# Side-chain replacements in a minibinder for an Hpt domain

The target was an Hpt domain-containing protein from an unclassified Oceanicoccus.

Target sequence: MSDAHQHLDLDALKELQLVMGEEFSLLAKTFISDSSLRLEGIREAIAAQNPEAIRRAAHGFKGSSSNMAAPKLTHLCRSLEELGYNGCTEGSEQLEQDIIAEYEQVKQALEAFL

Starting binder: SEEEEIKEAAKVMLKALLAMFDDDPDRVLEFAKEHKEEVAKAPKTPKSLRSMEILDYVEEEAKKRKAAQ

All structures and outcomes were computed rather than measured, with each effect judged by comparing predicted interfaces.

## Helix 1 and the target's nonpolar patch

In the first trial, Val12→Leu in the binder left predicted affinity about the same. Valine had rested against target Met20, whereas the longer leucine lay against target Leu16 and Val19. Exchanging hydrophobic partners apparently brought no net benefit, and the starting design remained the baseline.

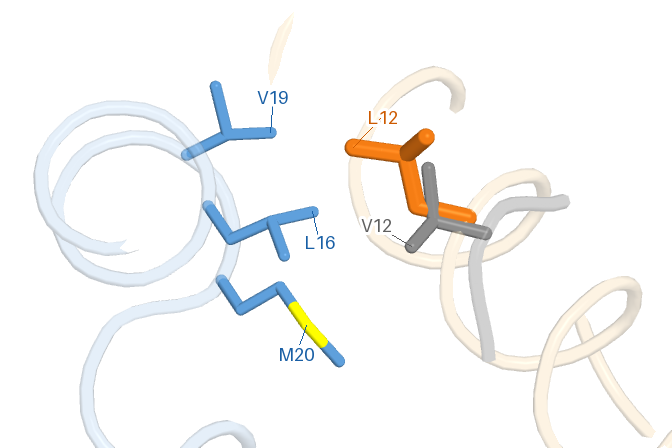
Val12→Leu beside target Leu16, Val19 and Met20, with the old side chain gray, the new one orange and target residues blue. Dashes in these pictures mark polar contacts in a single prediction; only those that persist from model to model count as bonds in the text.

With Ala16→Gly, computed binding went up, and this design became the baseline. The alanine methyl group had pressed on target Leu27, while glycine only grazed target Leu27 and Asn67. Binder Met13 gained contact with target Leu26, although binder Ala9 eased off target Met20. Glycine usually costs helix stability, but here removing a methyl group may have let the helix settle more comfortably against the target.

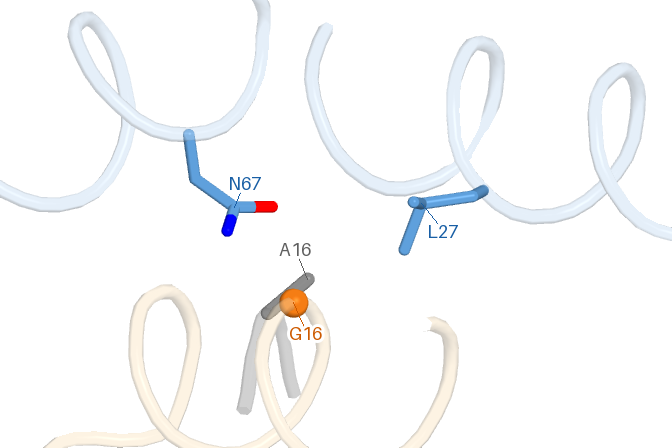
Ala16→Gly with target Leu27 and Asn67.

Glu8→Asp made no appreciable difference to the modelled interaction and was not kept. Aspartate has the same charge but less reach, and it gave up most of glutamate's contact with target Val19. That contact seemed to contribute little.

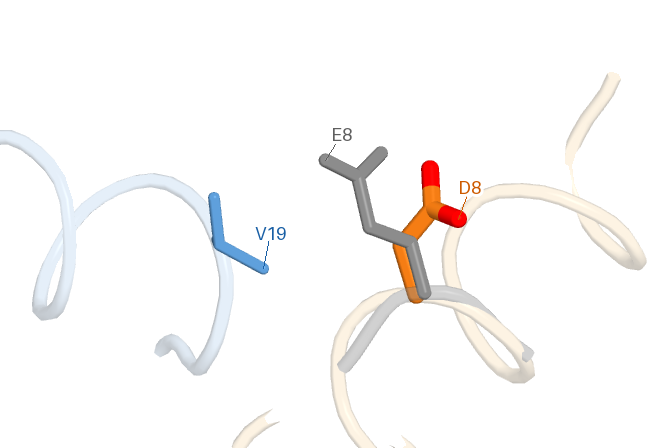
Glu8→Asp next to target Val19.

The design carrying Met13→Pro was predicted to bind far worse. Methionine had lain against target Met20, Glu23 and Leu26, but the proline variant could not be placed reliably, so its contacts were unknown. Proline removes the long side chain and lacks the backbone NH needed for helical hydrogen bonding. Either loss could have mattered.

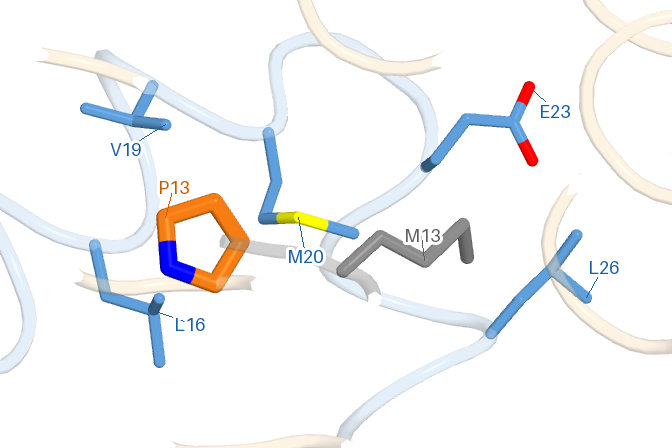
Met13→Pro with target Leu16, Val19, Met20, Glu23 and Leu26.

Val12→Leu was then tried on the Gly16 baseline, where predicted affinity was higher, and it was carried forward. Leucine now reached target Leu16 and Val19 without giving up Met20. Binder Met13 also met target Leu27, and binder Arg50 formed a salt bridge with target Glu23. Only position 16, one helical turn away, distinguished this design from that of the first trial. A replacement's value can therefore depend on its neighbours, and here glycine may have allowed a fit that made full use of leucine.

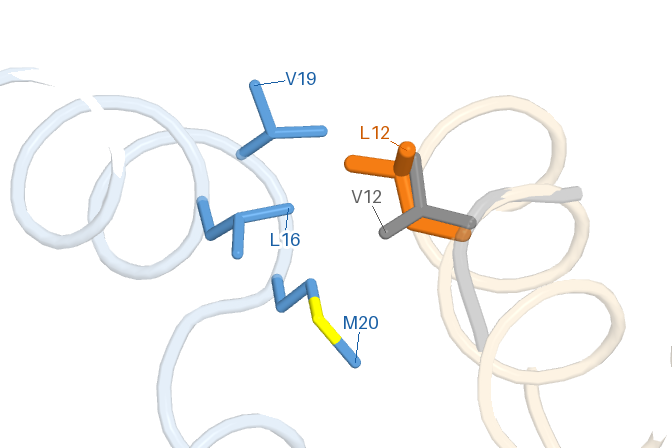
Val12→Leu among target Leu16, Val19 and Met20.

## The end of helix 1 and the face of helix 3

Met20→Ile/Lys47→Glu/Leu49→Ile made the modelled interaction stronger and became the baseline. Like the methionine before it, binder Ile20 touched target Leu27, Thr30, Phe31 and Asp34, with a backbone hydrogen bond to target Arg38. Binder Glu47 lost lysine's salt bridge to target Glu22, and position 49 had no consistent contact in either form. Binder Leu17 newly met target Leu27. These contacts did not clearly explain the gain, and no single replacement could be credited.

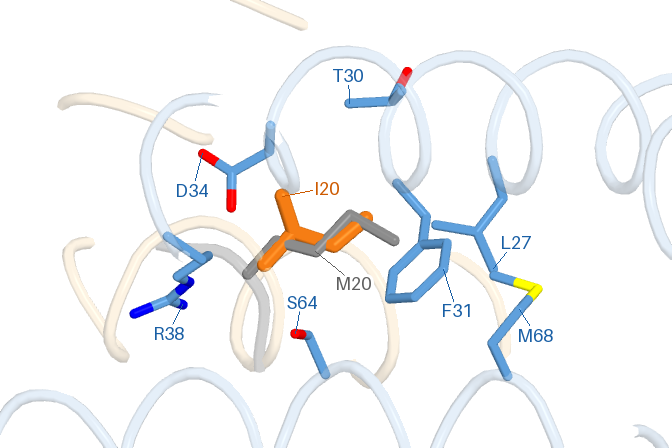
Met20→Ile with target Leu27, Thr30, Phe31, Asp34, Arg38, Ser64 and Met68.

After Ile54→Gln, computed binding went down. Both side chains leaned on target Glu23, but binder Arg50 lost its salt bridge to that residue and its hydrogen bond to the backbone of target Met20. A glutamate has a nonpolar stem beneath its charged tip, and isoleucine may have covered that stem better than polar glutamine. Ile54 stayed.

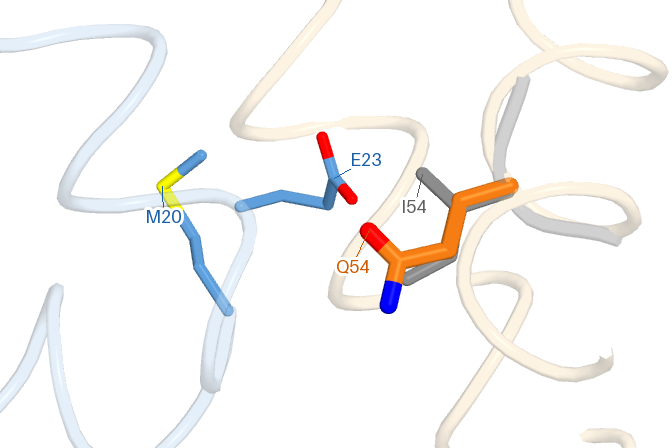
Ile54→Gln near target Met20 and Glu23.

Phe21→Trp/His35→Gln/Glu47→Lys was expected neither to help nor to hurt, so the baseline stood. Tryptophan preserved the contact with target Thr30 and added a hydrogen bond to target Asp34. Glutamine took histidine's place against target Leu26, and lysine restored the salt bridge to target Glu22. Meanwhile, binder Phe31 lost touch with target Thr30. Gains and losses may have cancelled, or the new polar bonds may have offered little over bonds to water.

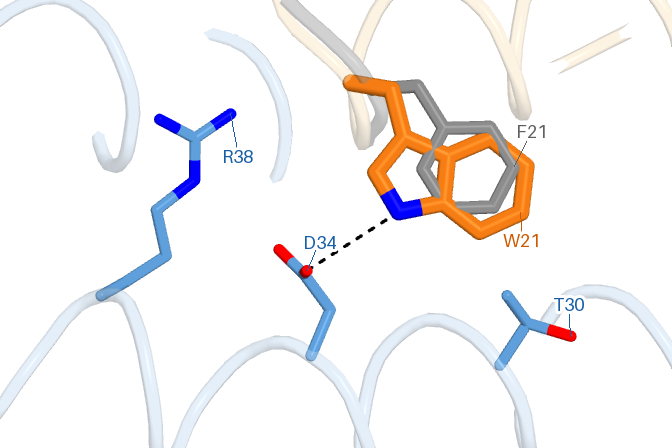
Phe21→Trp with target Thr30, Asp34 and Arg38.

Predicted affinity held steady with Arg50→Asn, which was not adopted. Arginine had bonded to the backbone of target Met20 and paired with target Glu23, whereas the shorter asparagine made no lasting contact. Those interactions thus looked dispensable, which suggested that their loss alone had not caused the drop seen with Ile54→Gln.

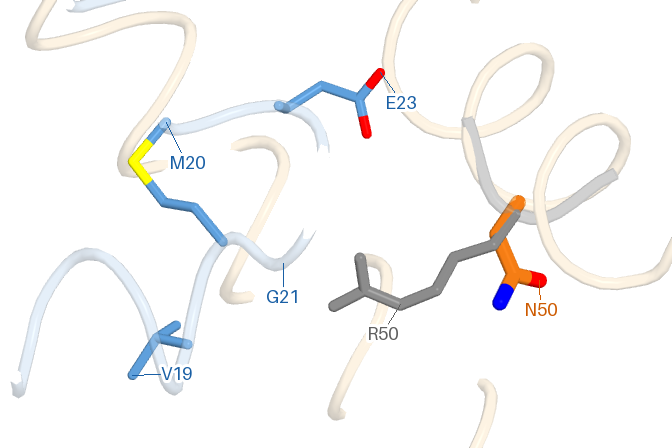
Arg50→Asn beside target Val19, Met20, Gly21 and Glu23.

## The middle of helix 1, opposite target Leu27 and Asn67

Ala9→Gly/Gly16→Ser/Ile20→Met gave much lower predicted affinity and was discarded. Binder position 9 still only brushed target Val19 and Met20. Serine pressed against target Leu27 where glycine had left room, and methionine lacked isoleucine's contact with target Asp34. Nearby, binder Leu12 came away from target Val19 and Met20, and binder Met13 from target Leu27. A side chain at position 16 may have propped the helix away from the surface, but the other replacements could have shared the blame.

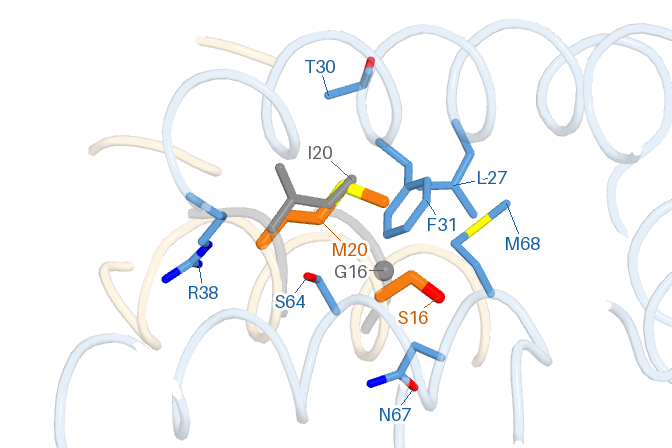
Ile20→Met and Gly16→Ser with target Leu27, Thr30, Phe31, Arg38, Ser64, Asn67 and Met68.

Lys15→Gln left computed binding essentially where it was. Both residues merely skimmed target Asn67, so the positive charge appeared to do little at the interface.

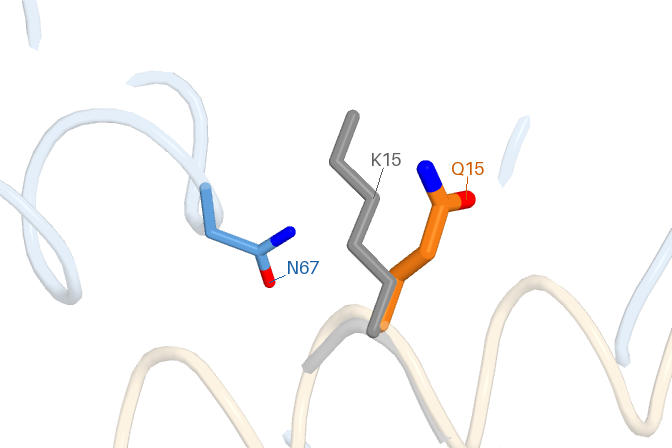
Lys15→Gln next to target Asn67.

With Lys15→Arg, the binder was predicted to bind about as well as the baseline. Arginine kept the charge and the glancing contact with target Asn67, and came just within reach of target Leu16. Position 15 seemed tolerant of long polar side chains, and lysine was retained.

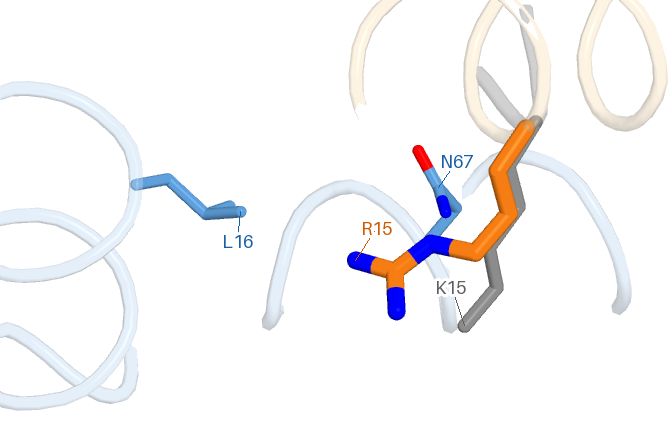
Lys15→Arg with target Leu16 and Asn67.

The modelled interaction got weaker with Gly16→Pro. Proline made fuller contact with target Leu27 and Asn67 than glycine had, and binder Lys15 also settled against Asn67. However, binder Leu12 lost target Met20, binder Met13 lost target Leu27, and binder Arg50 lost its salt bridge. As with alanine and serine, more contact at position 16 accompanied poorer predicted binding, perhaps because bulk there disturbed the fit of neighbouring residues. Proline may also have strained the helix. Glycine stayed.

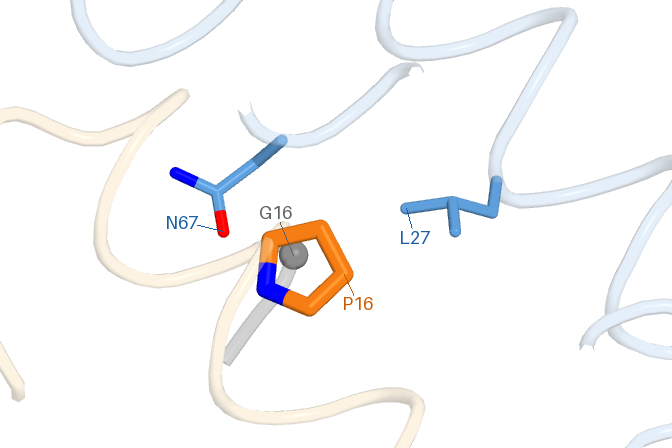
Gly16→Pro beside target Leu27 and Asn67.

## Around target Leu26

His35→Ile had no clear effect on predicted affinity and was not carried forward. Both side chains reached from binder helix 2 to target Leu26, as glutamine had earlier. Making this contact more hydrophobic apparently added little.

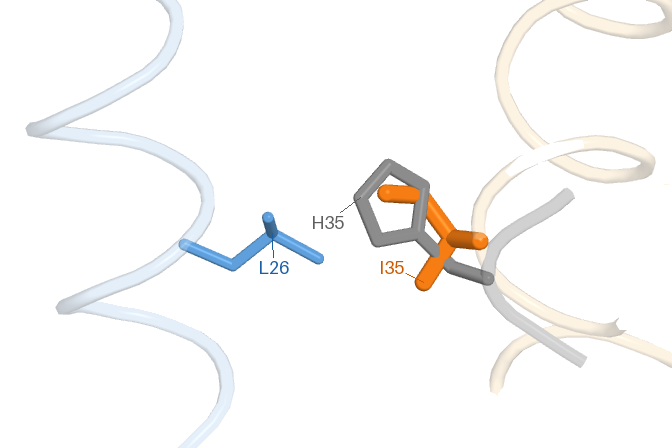
His35→Ile with target Leu26.

Met13→Trp/Ala19→Ser/Ile20→Lys was expected to hurt binding severely, leaving the baseline unchanged. Binder Met13 had nestled among target Met20, Leu26 and Leu27. Binder Ala19 had touched target Asn67 and, like Ile20, made a backbone hydrogen bond to target Arg38. The variant gave no trustworthy arrangement to compare with these. Tryptophan may have been too bulky, and lysine may have put a charge against nonpolar target Leu27 and Phe31, but the trial isolated neither effect.

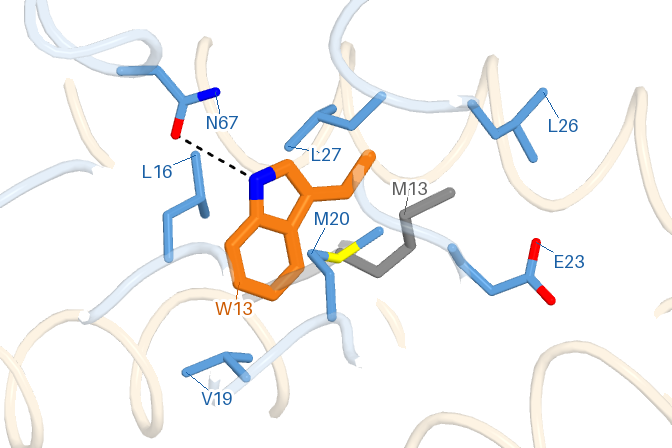
Met13→Trp with target Leu16, Val19, Met20, Glu23, Leu26, Leu27 and Asn67.

With Leu55→Phe, the design was predicted to bind better, and the replacement was kept. Leucine on binder helix 3 had made no regular contact with the target, whereas phenylalanine reached target Leu26. The larger aromatic side chain probably helped by covering more of that hydrophobic residue. The gain came despite the loss of the salt bridge between binder Arg50 and target Glu23.

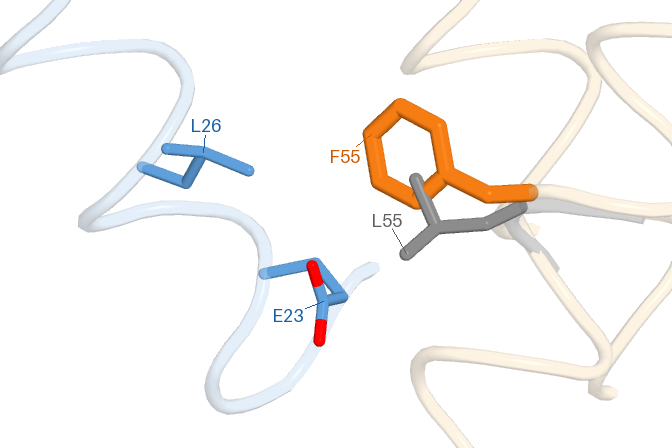
Leu55→Phe near target Glu23 and Leu26.

## The whole interface

The best design carried Val12→Leu/Ala16→Gly/Met20→Ile/Lys47→Glu/Leu49→Ile/Leu55→Phe. Its interface was modelled with confidence, and its predicted affinity was far higher than that of the starting binder.

Final binder: SEEEEIKEAAKLMLKGLLAIFDDDPDRVLEFAKEHKEEVAKAPKTPESIRSMEIFDYVEEEAKKRKAAQ

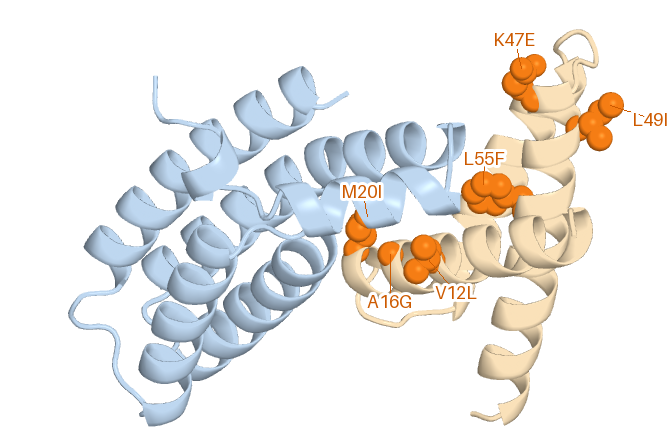
The final complex, with the target pale blue, the binder pale orange and side chains that differ from the start shown as orange spheres.

The predictions favored a binder that fitted nonpolar side chains closely over the target's hydrophobic residues. On binder helix 1, Leu12 covered target Leu16, Val19 and Met20, flexible Met13 spanned target Met20, Glu23, Leu26 and Leu27, and Leu17 also met target Leu27. Glycine was preferred at position 16, and leucine at 12 helped only in its company. Binder Ile20, never tested alone, lay against target Thr30, Phe31 and Asp34. From the other binder helices, aromatic Phe31 and Phe55 converged on target Leu26, and nonpolar Ile54 was preferred to glutamine against target Glu23.

Polar contacts accompanied this core: binder Asp22 paired with target Arg38, binder Arg27 with target Asp34, and binder Ser51 with target Glu23, though none was tested by replacement. Binder positions 8, 15, 35 and 50 tolerated the changes tried, and the final design even accommodated Glu47 close to the like charge of target Glu22.

The predictions argued against proline at binder positions 13 and 16 and, more tentatively, against any side chain at 16. A bulky ring at 13 and a charge at 20 also looked best avoided, although that evidence came only from a combined trial.